# A cupin barrel and a helical minibinder: reading one interface change by change

Target, a conserved-barrel Cupin 2 domain protein from Terriglobia (possibly one domain of a longer chain): MHRLLLAALFAATSLNGADGRIRIDNDFVRVIHAVTQPHVKGPMHRHELNRVIVYLDAGDLTVVSQDGHKDEQHWKAGQVAWAPAGGMHTSENVGAGPFRLVEVEIKRPAPAAAPVRKPALDPVAIDPRHNILLFDNPQVRVFRSWREPGGTEKMHEHTGSGRLVVLLTNLDAQIKAPDGAATPQHGTAGDVLWSGPVTHAATNTGSQRFEMVVIEIK

Starting binder, a 94-residue minibinder: DLEELEKLFKESLQSVLNNNAKSGEEYKIQAQTAASNLFSIILDLEDSDEALDFAKKMFDYALDRYPEEYKEEAKEVFDEKLDSMKNYFEARDE

This is the structural model for those sequences.
Amino acid sequence: MHRLLLAALFAATSLNGADGRIRIDNDFVRVIHAVTQPHVKGPMHRHELNRVIVYLDAGDLTVVSQDGHKDEQHWKAGQVAWAPAGGMHTSENVGAGPFRLVEVEIKRPAPAAAPVRKPALDPVAIDPRHNILLFDNPQVRVFRSWREPGGTEKMHEHTGSGRLVVLLTNLDAQIKAPDGAATPQHGTAGDVLWSGPVTHAATNTGSQRFEMVVIEIK
Amino acid sequence: DLEELEKLFKESLQSVLNNNAKSGEEYKIQAQTAASNLFSIILDLEDSDEALDFAKKMFDYALDRYPEEYKEEAKEVFDEKLDSMKNYFEARDE
Repeated sequence: MHRLLLAALFAATSLNGADGRIRIDNDFVRVIHAVTQPHVKGPMHRHELNRVIVYLDAGDLTVVSQDGHKDEQHWKAGQVAWAPAGGMHTSENVGAGPFRLVEVEIKRPAPAAAPVRKPALDPVAIDPRHNILLFDNPQVRVFRSWREPGGTEKMHEHTGSGRLVVLLTNLDAQIKAPDGAATPQHGTAGDVLWSGPVTHAATNTGSQRFEMVVIEIK
Repeated sequence: DLEELEKLFKESLQSVLNNNAKSGEEYKIQAQTAASNLFSIILDLEDSDEALDFAKKMFDYALDRYPEEYKEEAKEVFDEKLDSMKNYFEARDE
């Protein structure tokens, strides 16, 4: 009757008043692709988990809090936001067309101690020109990563519980392990990819610059 | 063009500051959010010197609106982000 339906309605309607599709639901994250239709006002809702939101398209939202306060938001494609849990609100896409976003709910509380990073293997430390730190808080570290065609990353390590990657562009890459094993990887703009801790280096084997948002779960 | 970007940043900053932070950690998260919003606004600008000058001005504006006891921490975040932006534009422009 309604237990399963209620859970689906909660997940879909609580995101932003739009249709959401769960892409990943593991022990660490729940990842939802949403398409927000213009002029559809979602129901009053609140979020139980802190989130990272990646806006795949530019878009305009009006968020109205329970007390009636309006927040008018203007997002650019590829923009990333930290969204704390709580707050009762509604939202509406007030732009001319639909826009896509990825909502990453963080299931795990902050660990007692931050993951230990080896400076010589930390992507943000060893290549700050191509790994642009956005946030570093107790639950996550988030950076934007990019590479020109033919470019090769230095060998680097992703630590912590694992990471979610949100592709901002198509991806054509060769991924090298420390032992030299190489594997192709391909993806499409908007794709989400989960992986556990790893040490690797990617080469851009495509004809265009690739970009992604990397969300490391601590 | 810059006038429009300035409006966008200032509106986004007001939203960030309205979250009523209650601790140094929450103010640090606010500063990171404001800095990341600014990066998103300027990363596609063709003139990197103009973009960096604009970013410095916007960080000065944001810092002026921070509570006095947290300005030093916010400034550290903004200074680190300016260096990060400079690194990005230098690589992009090569």

Cupins are named for their small barrel of β-strands. The site used here lies mostly on strands of the target, including H74, Q79, W82, the run I132 to N137, R144 and W146, with loop residues such as K76, R129, P138 and R209 around it. The starting binder met it with three helices. Helix 2 ran through the middle of the contact, with E25, I29, Q32, S36, N37, F39, S40 and I41 all touching the target. Helix 1 added L8 on H74 and S15 on D71, while helix 4 and the tail after it supplied K81, N87, Y88, A91 and E94.

Everything below, structures and outcomes alike, was computed by a model; nothing was measured in a laboratory.

## Helix 1 near K76, helix 4 near R129

The first variant was L5->I, on helix 1 of the binder. The modelled interaction got weaker, so the starting design remained the running best. L5 had made only a glancing contact with the target's K76, and I5 made no lasting one. Elsewhere, the backbone of the binder's I41 picked up a hydrogen bond to K76. Leucine and isoleucine are equally greasy and nearly the same size, and these small shifts in contact don't explain the drop.

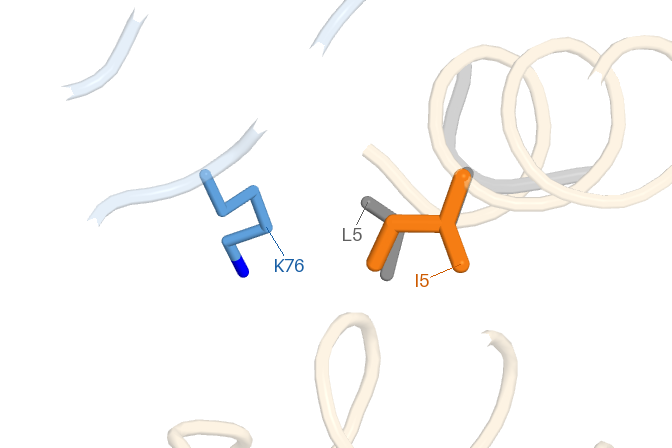
Close-up of L5->I near the target's K76, with the old side chain in gray, the new one in orange and the target in blue. Throughout, dashed lines are the polar contacts of just the one model drawn; the text goes by what most predictions agree on, which may be fewer bonds.

Next came E90->K, on helix 4. The predicted effect was strongly negative, and the running best was unchanged. E90 had sat at the edge of the target's R129, touching it lightly. With K90 the model could not settle on a placement for the binder, so there are no new contacts to read. A likely reason is charge: glutamate is negative and suits a positive arginine, whereas lysine is positive and would be repelled by it.

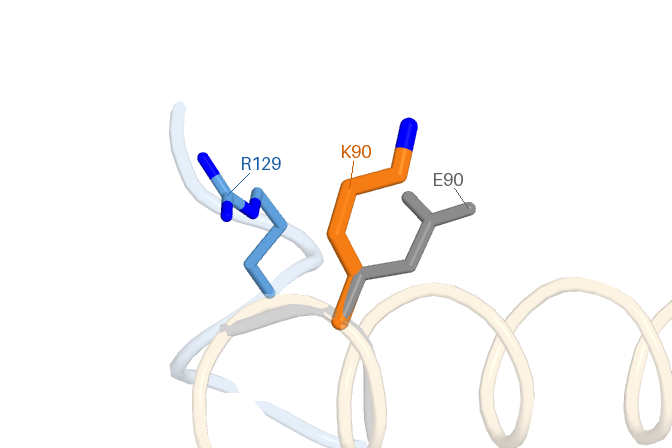
Close-up of E90->K near the target's R129, with the variant laid onto the earlier design's pose.

## Helix 2 across the strands

The following variant, S40->F, swapped a small polar side chain for a large aromatic one in helix 2. The modelled interaction got stronger, and F40 was carried forward in the new running best. S40 had rested against the target's Q79 alone; F40 lay against G78, Q79, L134 and R144. The I41 backbone also gained a hydrogen bond to K76, while the binder's S36 lost both its hydrogen bond to the backbone of L134 and its packing there. The larger ring probably helped by covering more of the target's surface, enough to outweigh what S36 gave up.

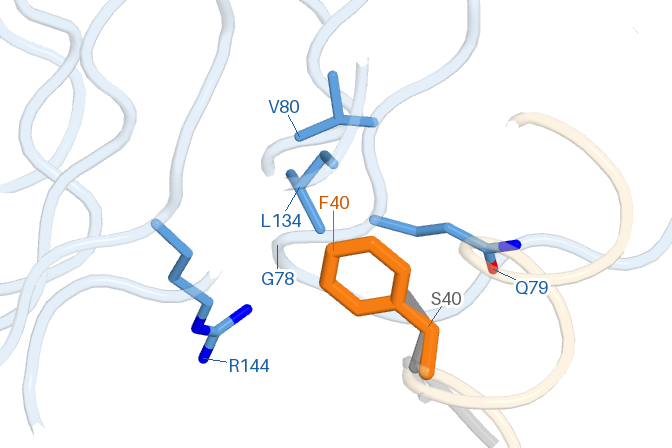
Close-up of S40->F beside the target's G78, Q79, V80, L134 and R144.

At S36, one turn before F40, the change was S36->A. The predicted effect was close to neutral, and the running best kept its serine. In that design S36 packed against the target's F135, and A36 did the same. Alanine lacks only serine's hydroxyl, which was making no hydrogen bond to the target at this stage, so its removal plausibly cost little.

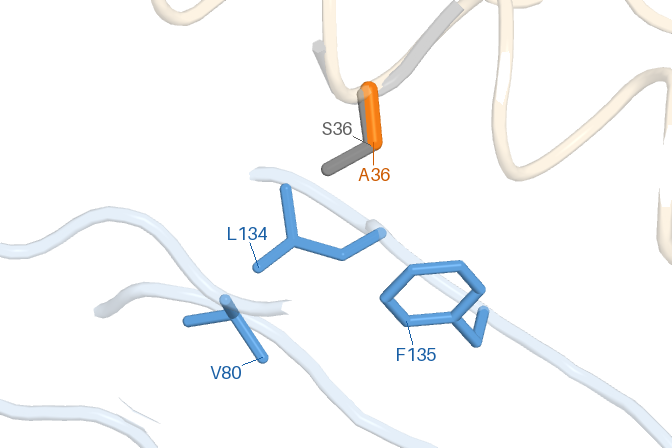
Close-up of S36->A beside the target's V80, L134 and F135.

F39->H replaced one ring with another, more polar one. The modelled interaction became much weaker, and F39 stayed in the running best. F39 had packed on the target's I132, a purely greasy side chain. With H39 no dependable placement of the binder emerged. The polarity of histidine is probably a poor match for I132.

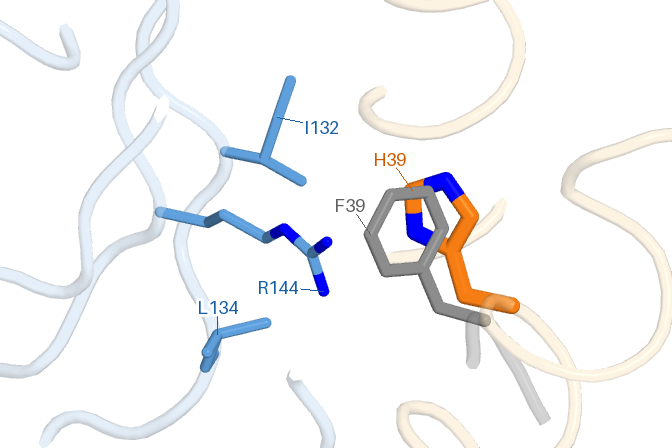
Close-up of F39->H beside the target's I132, L134 and R144.

In the variant Q32->R, a neutral side chain gave way to a longer, charged one. It fared far worse in the predictions, and Q32 was retained. Q32 had done two jobs: it packed on the target's F135 and D136, and its side chain formed a hydrogen bond to the backbone of D136. The model gave no trustworthy position for the R32 variant, so the fate of those contacts is unknown. Arginine's extra length may be hard to fit where glutamine sat, though that is only an inference.

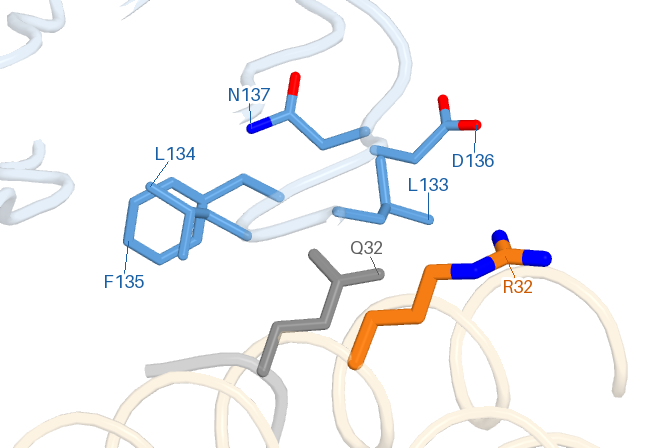
Close-up of Q32->R beside the target's L133, L134, F135, D136 and N137.

N37->A cut a polar side chain back to a methyl group. The predicted effect was strongly negative, leaving the running best as it was. N37 had held a hydrogen bond to the target's Q79; A37 merely grazed that residue. S36 regained its hydrogen bond to the backbone of L134, but the I41 backbone lost its bond to K76. Alanine's side chain cannot form hydrogen bonds, so the lost link to Q79 is probably part of the cost.

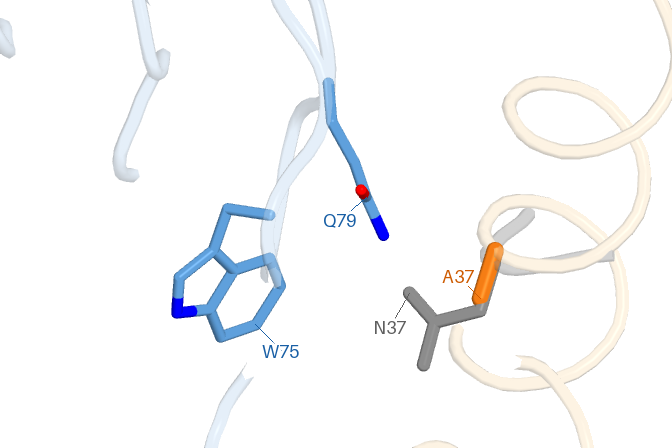
Close-up of N37->A beside the target's W75 and Q79.

Two changes were then made together, I29->T and F39->M. The modelled interaction stayed about as strong as before, and neither change was kept. I29 had packed on the target's W82 and N137, while T29 kept only W82. F39 had packed on I132, and M39 reached both I132 and L134. S36 lost its packing on F135, and the I41 backbone its hydrogen bond to K76. Methionine, unlike histidine, is greasy, which may be why this pair was tolerated, but the separate effects can't be told apart.

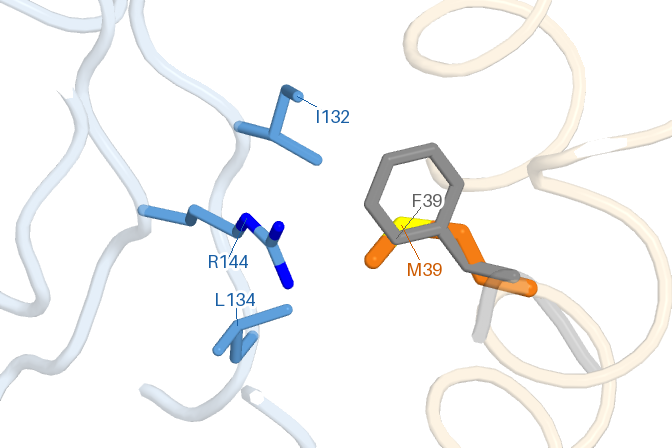
Close-up of F39->M, one of the two changes, beside the target's I132, L134 and R144.

T33->S was about as small as a change can be, removing a single methyl group. The predicted effect was positive, and S33 joined F40 in the running best. Yet T33 had only brushed the target's W82 and F135, and S33 brushed the same two. The contacts offer no explanation for the gain.

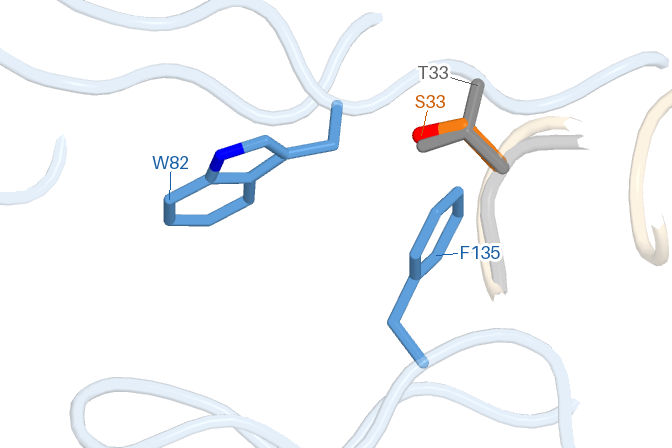
Close-up of T33->S beside the target's W82 and F135.

Position 37 returned with N37->H, which kept a side chain able to form hydrogen bonds. The modelled interaction nevertheless got much weaker, so N37 stayed. H37 still formed a hydrogen bond to the target's Q79, and S36 regained one to the backbone of L134. Against that, S15 lost its hydrogen bond to D71 and S36 its packing on F135. Holding on to Q79 was evidently not sufficient; histidine's larger size may have disturbed the neighboring contacts.

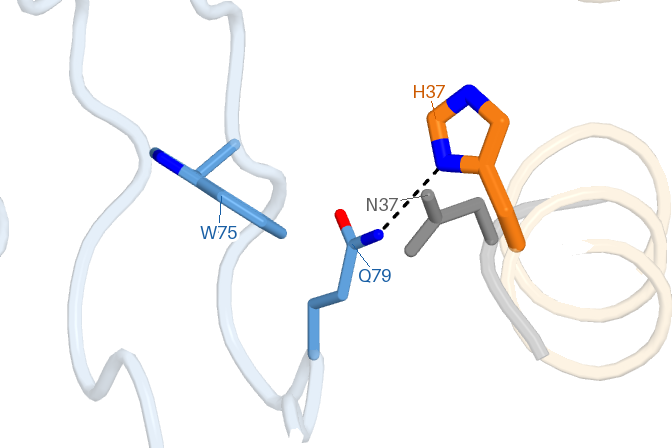
Close-up of N37->H beside the target's W75 and Q79.

## Helix 1 by H74, helix 4 by L133

S12->Q lengthened a helix 1 side chain that had made no lasting contact with the target. The predicted effect was roughly nil, and S12 remained. This was despite a new hydrogen bond from the Q12 side chain to the backbone of H74, and renewed packing of S36 on L134. One possibility is that holding a long, flexible side chain in place cost about as much as the new bond returned.

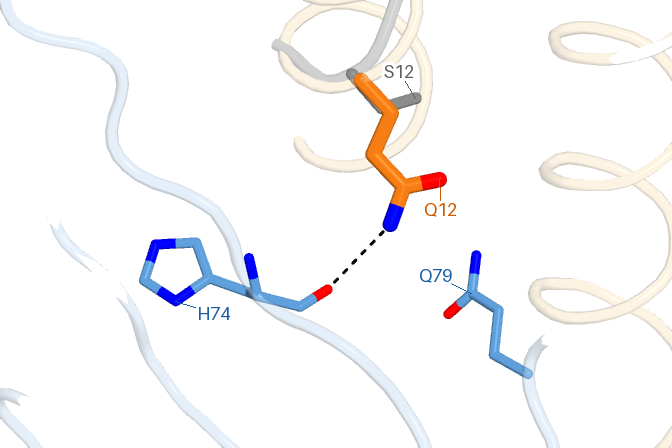
Close-up of S12->Q beside the target's H74 and Q79.

On helix 4, K81->I exchanged a charged side chain for a greasy one. The modelled interaction got weaker, and K81 was retained. The K81 side chain had formed a hydrogen bond to the backbone of the target's L133; I81 packed on L134 instead, and the binder's E80 came to rest on L133. Meanwhile F40 lost its contact with R144, and Y88 its packing on W146. Those two losses of aromatic contact may account for some of the decline.

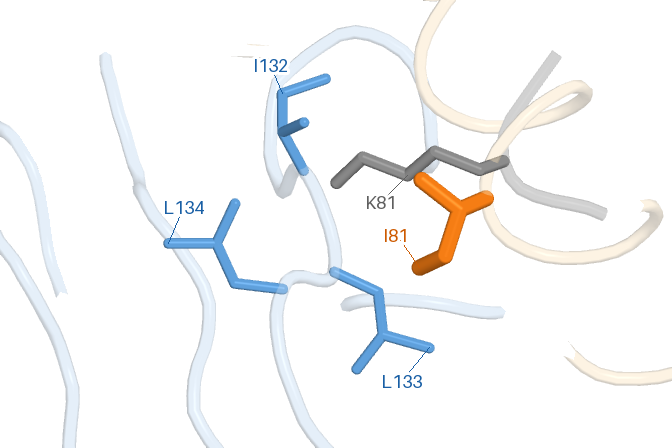
Close-up of K81->I beside the target's I132, L133 and L134.

## Q79, R129 and the W82 edge

N37->F put a bulky aromatic ring in place of asparagine. The predicted effect was strongly negative, and N37 was kept. Its hydrogen bond to Q79 could not be followed into the variant, because the model found no reliable placement. Phenylalanine's side chain is larger and has no group suited to replacing that bond, which probably counted against it.

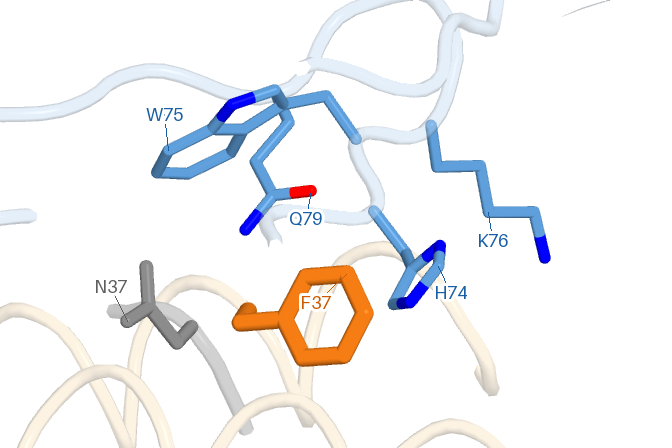
Close-up of N37->F beside the target's H74, W75, K76 and Q79.

E90->K was then tried again, now in a binder that carried F40 and S33. Once more the modelled interaction was far weaker, and E90 stayed. This time the contacts could be read: E90's light touch on R129 disappeared, K90 found no lasting partner, and Y88 lost its packing on W146. Repulsion between lysine and R129 remains a reasonable inference.

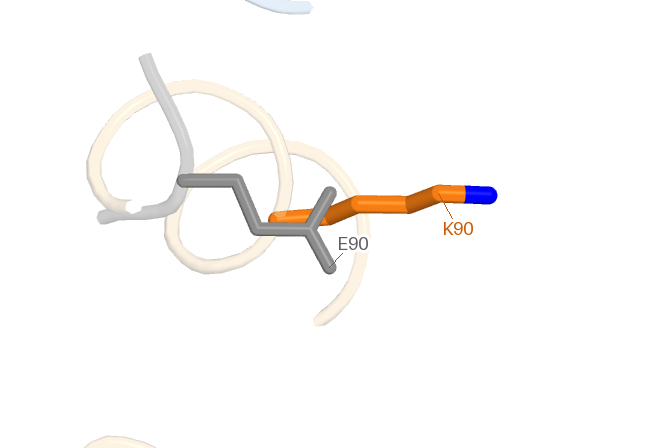
Close-up of E90->K, where no target residue is close enough to be drawn.

The next variant combined I29->Q with K81->M. The modelled interaction got stronger, and both changes entered the running best. I29 had packed on W82 and N137; Q29 kept N137 and formed a hydrogen bond to W82. K81 gave up its hydrogen bond to the backbone of L133, and M81 only skimmed I132, L133 and L134. The new bond at W82 may have helped, but the two changes were never separated, so neither can claim the gain.

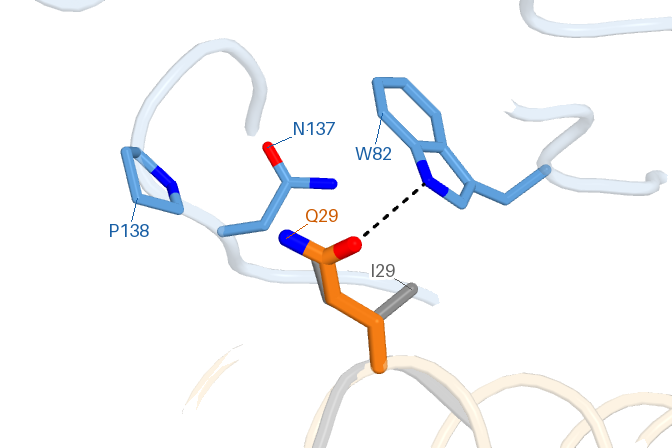
Close-up of I29->Q, one of the two changes, beside the target's W82, N137 and P138.

## The finished interface

That last variant was the overall best, and its predicted interaction was far stronger than the starting design's. It differs from the start by I29->Q, T33->S, S40->F and K81->M.

Final design: DLEELEKLFKESLQSVLNNNAKSGEEYKQQAQSAASNLFFIILDLEDSDEALDFAKKMFDYALDRYPEEYKEEAKEVFDEMLDSMKNYFEARDE

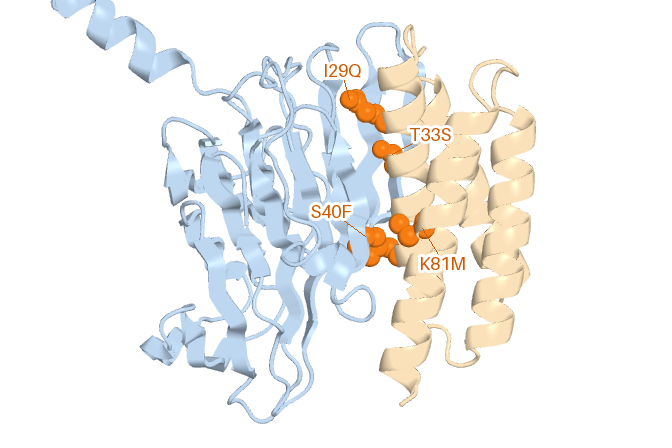
The whole final complex, with the target in pale blue, the binder in pale orange and the side chains that differ from the start as orange spheres.

## What this target wants from a binder

The predictions favor a binder whose second helix carries most of the interface. At position 40, a broad aromatic side chain is preferred to serine, lying over G78, Q79, L134 and R144. Position 37 calls for asparagine: alanine, histidine and phenylalanine were all far worse, even though histidine kept the bond to Q79. Position 39 should stay greasy to suit I132. Phenylalanine served well, histidine did not, and methionine was tolerated in a pair. Glutamine is the safer choice at 32, where arginine fared badly beside F135 and D136.

Some positions are more forgiving, or less clear. Alanine did as well as serine at 36. Serine was favored over threonine at 33, for reasons the contacts don't show. Glutamine at 29 and methionine at 81 are favored only as a pair, while isoleucine at 81 was unfavorable.

Near R129, the predictions favor keeping the negative charge of E90 and avoiding lysine, which did badly in both backgrounds. On helix 1, leucine was preferred to isoleucine at position 5, and an added hydrogen bond from position 12 brought no net gain. Contacts such as L8 on H74, Y88 on I132 and W146, and E94 with R129 persist in the final model, but those residues were never changed, so their importance remains untested.